# Reshaping a nanobody against an XRE family transcriptional regulator

The target was an XRE family transcriptional regulator from Haliangium ochraceum.

Target sequence: MSRELATTIGNAVRDGRKAFGLTQEQAAERLDICVDYYGRVERGIAIPSVSMLRRLAVAFGLDGNVLLGLSDADLDTSA

Starting nanobody, numbered sequentially rather than by an antibody scheme: QVQLVESGGGSVQPGESLRLSCQASGRASSINVMAWYRQAPGKQRELVARINRVGLTNYGDSAWGRFTISRDNTRNTVYLQMTSLNVEDTAVYYCNGIKFGTGGESGIEEYWGRGTQVTVSS

Predicted structure:
Amino acid sequence: MSRELATTIGNAVRDGRKAFGLTQEQAAERLDICVDYYGRVERGIAIPSVSMLRRLAVAFGLDGNVLLGLSDADLDTSA
Amino acid sequence: QVQLVESGGGSVQPGESLRLSCQASGRASSINVMAWYRQAPGKQRELVARINRVGLTNYGDSAWGRFTISRDNTRNTVYLQMTSLNVEDTAVYYCNGIKFGTGGESGIEEYWGRGTQVTVSS
């Protein structure tokens, strides 16, 4: 569970960085965090805090559902 | 299934300005990053500018200080305001869009427009 979520978050963050054309060092600089920590987030080794997740989403304009890997099926609670 | 259509290209003289538009249609509201690239004859395509859906921008070296990218999310349109144009800016300008995957799958969907010609000559 937590490893799958960490990997999902890491993949979404990496996609966001790459789509914006940044290196890991550049992304870490924009977020004012250590590049080593940033890299661990991308690799799914570190799970960001809720506050850090929000900062990542804002920095790359990511939808929360993209970050958390939630599909329409995951969110459909009818009946 | 997103379609990108560029417009606003044309011929201008050095020093003049031009505004390009790129309209996204289809399932375009989920496009995160929109960008302009350009390709001159015999050269590799190069980044001009990127903008994400919250308005953050990233400019290529050739555009810095002279070009401004902007975006209207309600119309799914991205703009490139080009000023102080010179002959080196002559190229086909391509609109690019990137959507991110959901449901735990890594990946992106990348879309390209057909391009619009910009020609700068006296």

Every structure and every verdict on binding was computed, not measured.

## Trp54, Thr56, Val98 and Val100

The binder, which began without a credible pose, received tryptophan in place of Val54 and threonine in place of Leu56 in CDR2, and valines in place of Ile98 and Phe100 in CDR3. Predicted binding improved greatly, making this design the current lead.

Trp54 lay against target Val58 and Gly61 and hydrogen-bonded to the Leu62 backbone. Thr56 met target Phe20 and bonded to the Val58 backbone. Val98 covered target Ala19, and Val100 met Asp15 and Leu62. Both CDR2 newcomers combined a greasy surface with a hydrogen-bonding group, plausibly suiting a hydrophobic patch with exposed backbone.

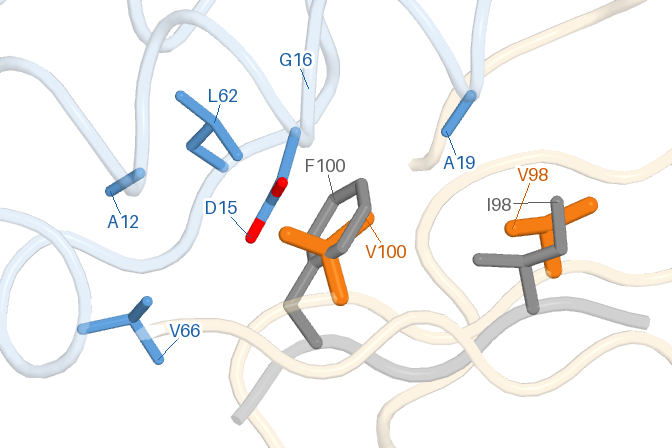
Valines in place of Phe100 and Ile98 near target Asp15, Ala19 and Leu62, with old side chains gray, new ones orange and target residues blue. In every panel, a dashed line is a polar contact in that particular model; only those that persist from model to model count as bonds in the text.

## Asn54, Ile98, Pro101 and Leu108

This design had asparagine in place of Trp54, isoleucine in place of Val98, proline in place of Gly101 and leucine in place of Ile108. The old residues touched, respectively, target Val58, Gly61 and Leu62; Ala19; Val66, faintly; and Asp15. The sequence was predicted to bind more loosely.

Asn54 bonded to the target's Val58 backbone but lacked the ring's packing, and binder Asn52 lost contacts, perhaps outweighing new ones in CDR3.

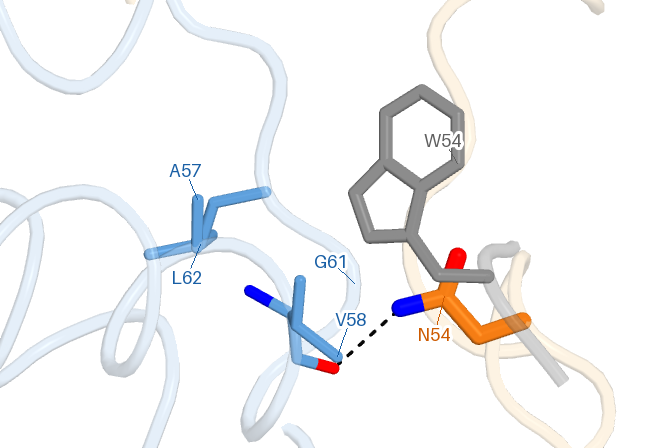
Asparagine in place of Trp54, near target Val58, Gly61 and Leu62.

## Val52 and Tyr104

Valine went in place of Asn52, and tyrosine in place of Gly104, which had no stable contact. Asn52 had rested against target Phe20, Phe60 and Gly61, bonding to the Val58 and Ala59 backbone. The expected effect was weaker binding.

Tyr104 only grazed the target. Val52 kept the packing but could not replace the amide's hydrogen bonds, a likely cost.

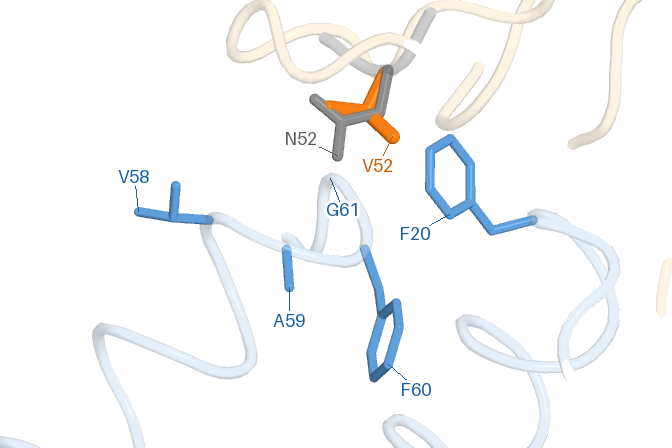
Valine in place of Asn52, near target Phe20, Val58, Ala59 and Phe60.

## Glu33 and Val101

Glutamate went in place of Val33, which lay on target Ala19 and Phe20, and valine in place of Gly101, which brushed Val66. Against the current lead, this was predicted to be a far poorer binder.

No reliable pose emerged. Burying a charge against nonpolar side chains may have been responsible.

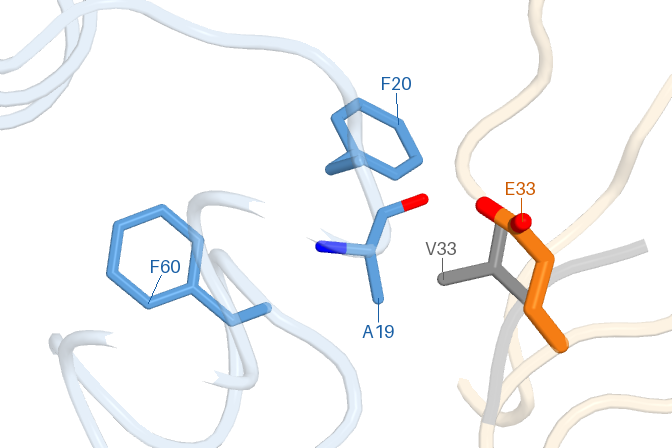
Glutamate in place of Val33, near target Ala19 and Phe20.

## Val54 and Leu56

Valine returned in place of Trp54 and leucine in place of Thr56, residues that had bonded to the target backbone at Leu62 and Val58. The modelled interaction lost strength.

Both bonds vanished, along with several contacts of binder Asn52. A pose survived, suggesting that the CDR3 valines sufficed for docking while Trp54 and Thr56 together reinforced it.

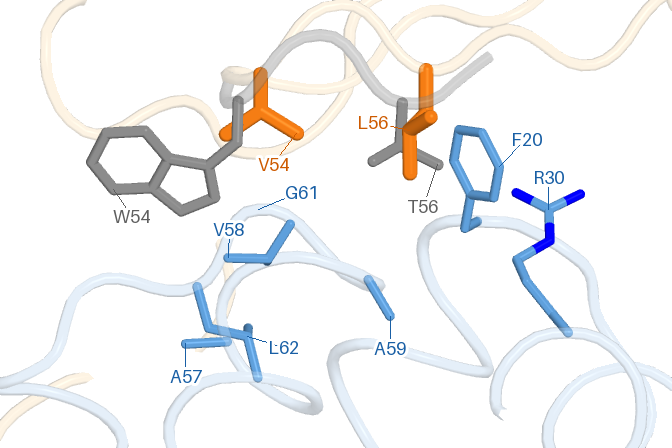
Leucine in place of Thr56 and valine in place of Trp54, near target Phe20, Val58 and Leu62.

## Leu53, Phe57, Leu101 and Ser102

Leucine went in place of Arg53, which touched target Gly61 and formed a salt bridge with Asp63, and phenylalanine in place of Thr57, whose backbone bonded to target Arg30. The design also had leucine in place of Gly101, which skimmed target Val66, and serine in place of the unengaged Thr102. These changes improved predicted binding and gave a new lead.

Leu53 still met target Gly61, while Phe57 and Leu101 touched only lightly. Ser102 and Val100 now pressed on target Val66, and Trp54 on Asp63. Broader packing may have repaid the lost polar contacts.

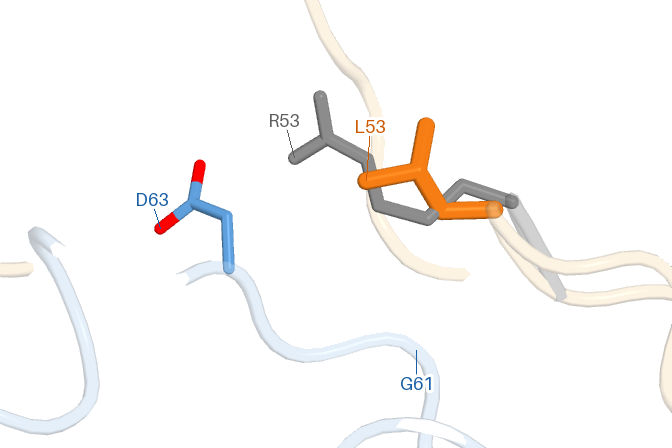
Leucine in place of Arg53, near target Gly61 and Asp63.

## Leu32, Val56, Gly102 and Pro106

Leucine went in place of Asn32 and valine in place of Thr56, which bonded to the target backbone at Gly61 and Val58. Glycine went in place of Ser102, on target Val66, and proline in place of Ser106, barely reaching Asp15. The sequence was predicted to bind far more loosely.

It had no dependable pose. Valine resembles threonine but lacks its hydroxyl, and leucine lacks an amide, so lost backbone bonds were plausible culprits.

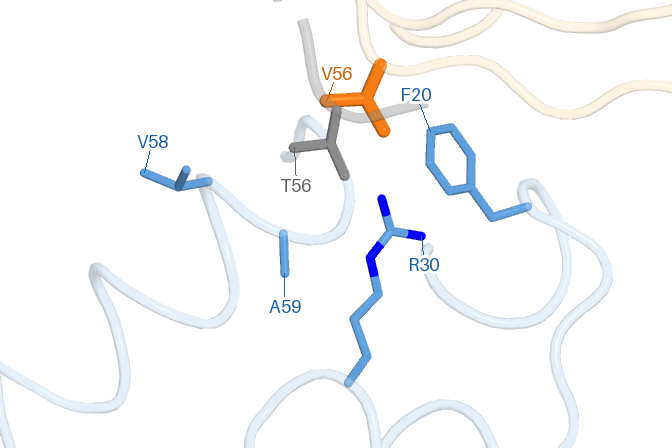
Valine in place of Thr56, near target Phe20 and Val58.

## Tyr32, Leu57, Ile98 and Leu108

This design had tyrosine in place of Asn32, leucine in place of Phe57, isoleucine in place of Val98 and leucine in place of Ile108. The old residues met, respectively, the target's Gly61 backbone; Phe20 and Arg30, lightly; Ala19; and Asp15. Binding was expected to weaken sharply.

Docking became uncertain. Ile98 and Leu108 had earlier allowed a pose, casting suspicion on the other changes, especially the loss of Asn32's bond.

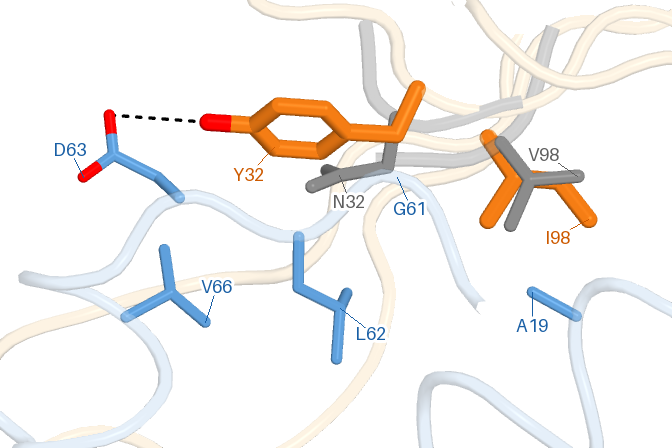
Tyrosine in place of Asn32 and isoleucine in place of Val98, near target Gly61 and Ala19.

## Ser53 and Val54

Serine went in place of Leu53, on target Gly61, and valine in place of Trp54, which now spanned target Ala57, Val58 and Gly61 through Asp63. The prediction was a much poorer binder than the current lead.

Ser53 bonded to the target's Gly61 backbone, and Val54 touched only that glycine. One new bond apparently could not replace the tryptophan's broad surface and backbone bonds.

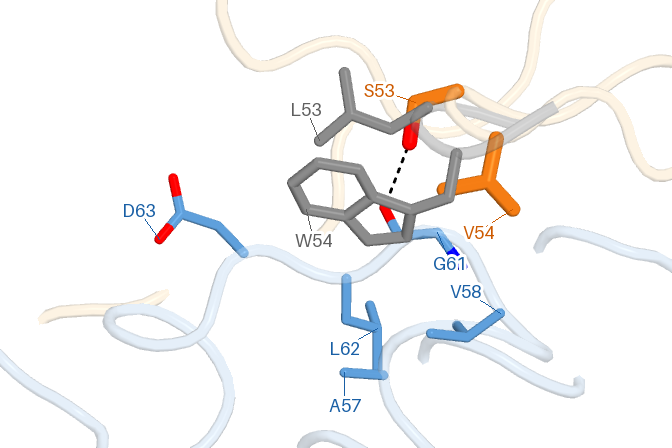
Valine in place of Trp54 and serine in place of Leu53, near target Val58, Gly61 and Leu62.

## Tyr56 and Asn103

Tyrosine went in place of Thr56, beside target Phe20 and Val58, and asparagine in place of Gly103, which skimmed target Gly69 through Ser71. The computed interaction lost much of its strength.

No convincing pose remained. Tyrosine's hydroxyl probably sat too far out to reproduce threonine's bond.

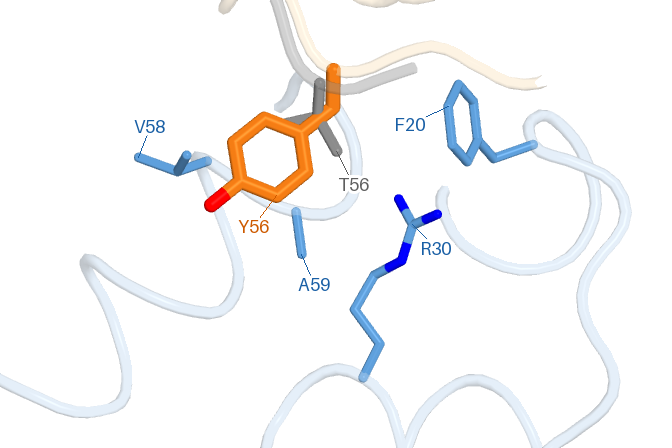
Tyrosine in place of Thr56, near target Phe20 and Val58.

## Pro33 and Gly102

Proline went in place of Val33, on target Ala19 and Phe20, and glycine in place of Ser102, on target Val66. The result was a large predicted loss of binding.

The binder found no trustworthy pose. Proline may have distorted CDR1, or glycine loosened CDR3.

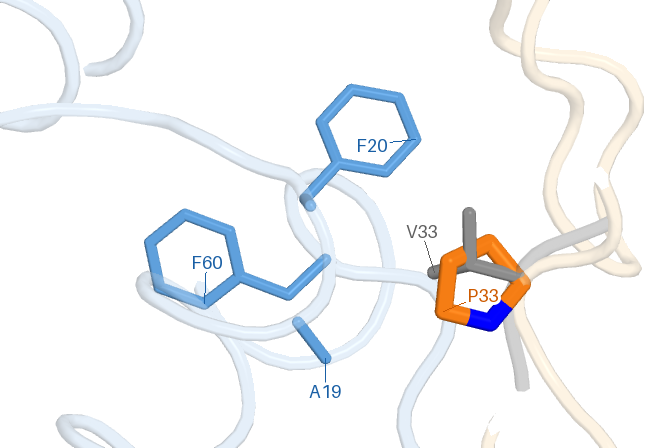
Proline in place of Val33, near target Ala19 and Phe20.

## Ala33, Ala50, Lys103 and Ala107

Alanines went in place of Val33 and Arg50, both against target Phe20, with Arg50 also bonding to its backbone. Lysine went in place of Gly103, near target Leu70, and alanine in place of Gly107, whose backbone bonded to target Asp15. The sequence was predicted to bind much less tightly.

No pose was credible, perhaps because two shortened side chains left target Phe20 poorly covered.

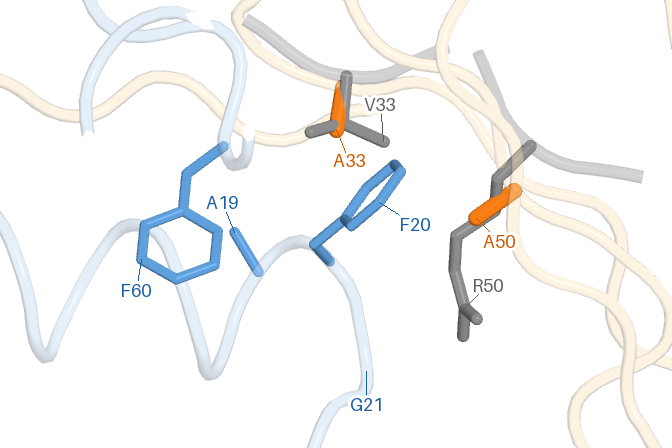
Alanines in place of Val33 and Arg50, near target Ala19 and Phe20.

## Asn50, Trp102, Gln103 and Asn104

Asparagine went in place of Arg50, on target Phe20, and tryptophan in place of Ser102, on Val66. Glutamine went in place of Gly103 and asparagine in place of Gly104, both grazing target Gly69. Much weaker binding was expected.

Asn50 preserved arginine's contacts, and Trp102 reached target Asn65, Val66, Leu70 and Ser71, although Trp54 and Val100 each lost a contact. The contacts did not explain so large a decline.

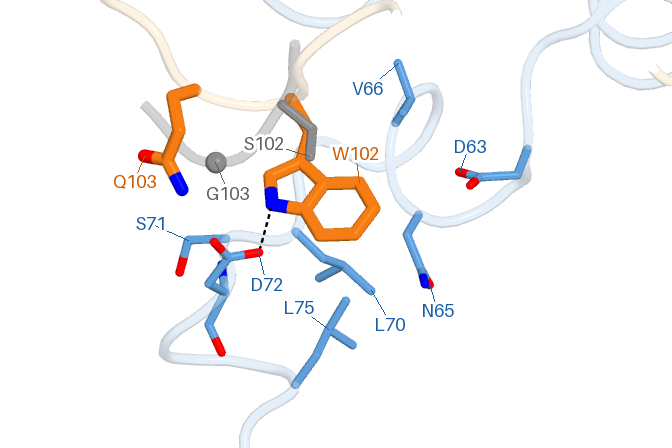
Tryptophan in place of Ser102 and glutamine in place of Gly103, near target Val66, Leu70 and Ser71.

## Asp58 and Leu108

Aspartate went in place of binder Asn58, on target Phe20, and leucine in place of Ile108, on target Asp15. Predicted to be a better binder, this design became the current lead.

Both contacts persisted, and Asp58 added a salt bridge to target Arg30. That charge pairing was the likelier cause, though it was not tested alone.

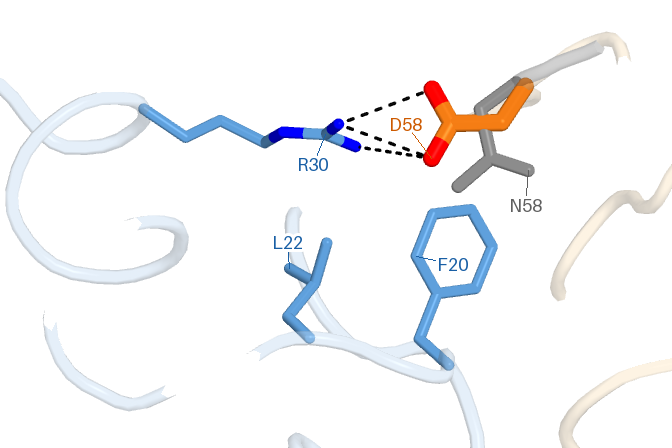
Aspartate in place of Asn58, near target Phe20 and Arg30.

## Trp33, Ile52, Ala58 and Arg100

Tryptophan went in place of Val33, isoleucine in place of Asn52 and alanine in place of Asp58, all neighbors of target Phe20. Arginine went in place of Val100, on target Asp15 and Leu62. The modelled interaction weakened greatly.

No reliable pose formed. Losing Asn52's backbone bonds and Asp58's salt bridge while adding bulk offered several possible causes.

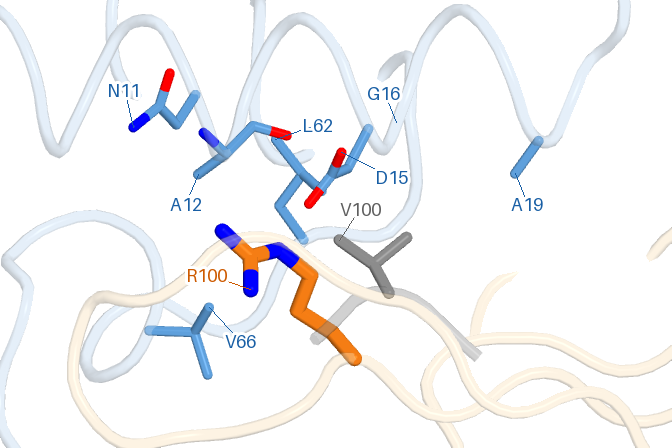
Arginine in place of Val100, near target Asp15 and Leu62.

## Trp53, Ile100, Lys107 and Val108

Tryptophan went in place of Leu53, on target Gly61. Isoleucine went in place of Val100, lysine in place of Gly107 and valine in place of Leu108, all touching target Asp15, the glycine only faintly. Predicted binding fell.

Trp53 merely brushed target Gly61 and Ile100 lost Leu62, suggesting that the larger side chains fitted less well, despite a new bond from Ser106 to target Asp15.

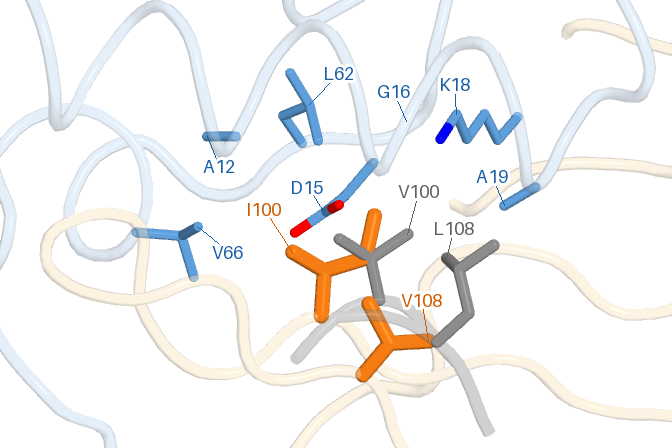
Isoleucine in place of Val100 and valine in place of Leu108, near target Asp15 and Leu62.

## Val32, Glu56, Gly58 and Ile101

This design had valine in place of Asn32, glutamate in place of Thr56, glycine in place of Asp58 and isoleucine in place of Leu101. The first three had bonded to target Gly61, Val58 and Arg30, while Leu101 skimmed Asp15 and Val66. The sequence was predicted to bind far more loosely.

It lacked a settled pose, plausibly because three polar anchors were replaced together.

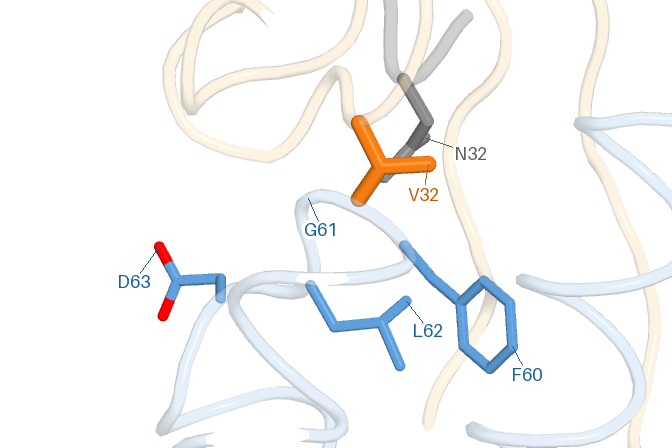
Valine in place of Asn32, near target Gly61.

## Asn53, Asn54, Thr57 and Asp109

Asparagines went in place of Leu53 and Trp54, both on target Gly61. Threonine went in place of Phe57, which grazed target Phe20 and Arg30, and aspartate in place of the unengaged Glu109. Binding was expected to weaken greatly.

Both asparagines bonded to the target backbone, but binder Asn52 lost its own bonds. Asn52 had repeatedly suffered when Trp54 was replaced, suggesting that the ring helped seat the loop.

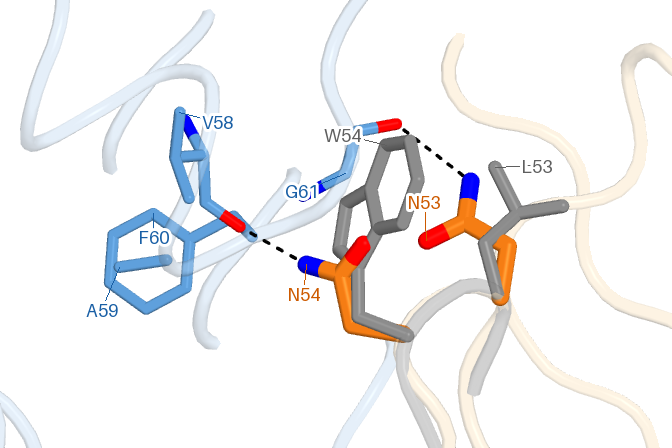
Asparagines in place of Trp54 and Leu53 near target Val58 and Gly61, with the old binder laid onto the new pose.

## Phe52, Thr57, Ile100 and Thr102

The binder received phenylalanine in place of Asn52, threonine in place of Phe57, isoleucine in place of Val100 and threonine in place of Ser102. The old residues met, respectively, target Phe20 and Val58 through Gly61; Phe20 and Arg30, lightly; Asp15 and Leu62; and Val66. This was predicted to be a far poorer binder than the current lead.

No credible pose remained. The ring at 52 could not supply asparagine's bonds and may have crowded the site.

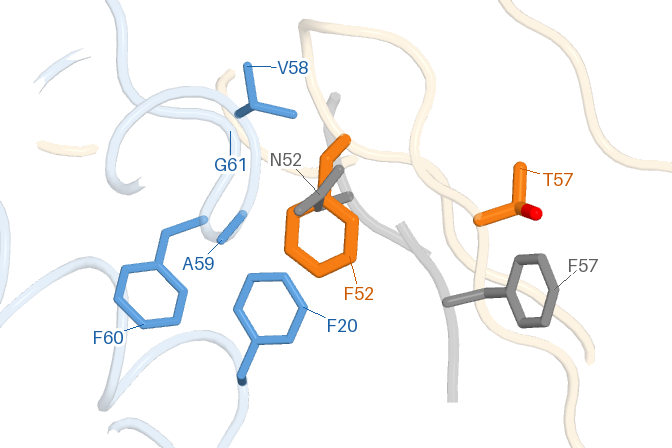
Phenylalanine in place of Asn52 and threonine in place of Phe57, near target Phe20, Val58 and Ala59.

## What the target wanted

The best design was the lead that gained Asp58 and Leu108. Its predicted binding far exceeded the start's, with moderate confidence in the interface.

Final sequence: QVQLVESGGGSVQPGESLRLSCQASGRASSINVMAWYRQAPGKQRELVARINLWGTFDYGDSAWGRFTISRDNTRNTVYLQMTSLNVEDTAVYYCNGVKVLSGGESGLEEYWGRGTQVTVSS

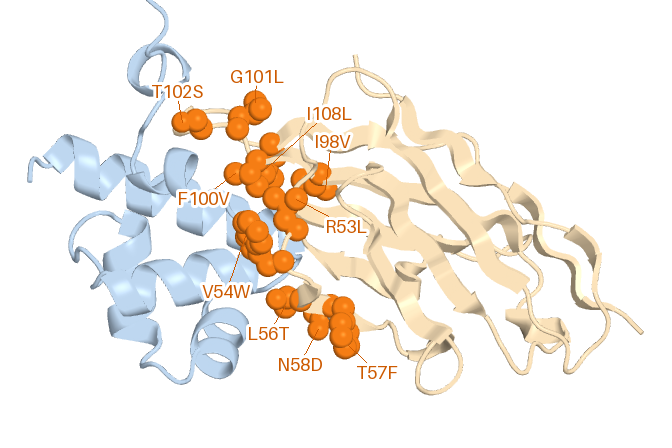
The final complex, with the target pale blue, the binder pale orange and side chains that differ from the start as orange spheres.

The predictions favored a binder that covered the target's Ala19 and Phe20 while hydrogen-bonding to its backbone from Val58 to Leu62. Compact polar side chains at binder positions 32, 52 and 56 supplied such bonds, as did the broad tryptophan ring at 54. Valines at 33, 98 and 100 and leucines at 53 and 108 provided modestly sized packing surfaces. Arg50 lay on target Phe20, Ser102 met Val66, and an acid at binder position 58 complemented target Arg30.

Because changes came in groups, individual roles remained inferences. The predictions nevertheless argued against replacing Val33, shrinking Trp54, trading the backbone-bonding residues for hydrophobic ones, or adding bulk to the glycine-rich part of CDR3.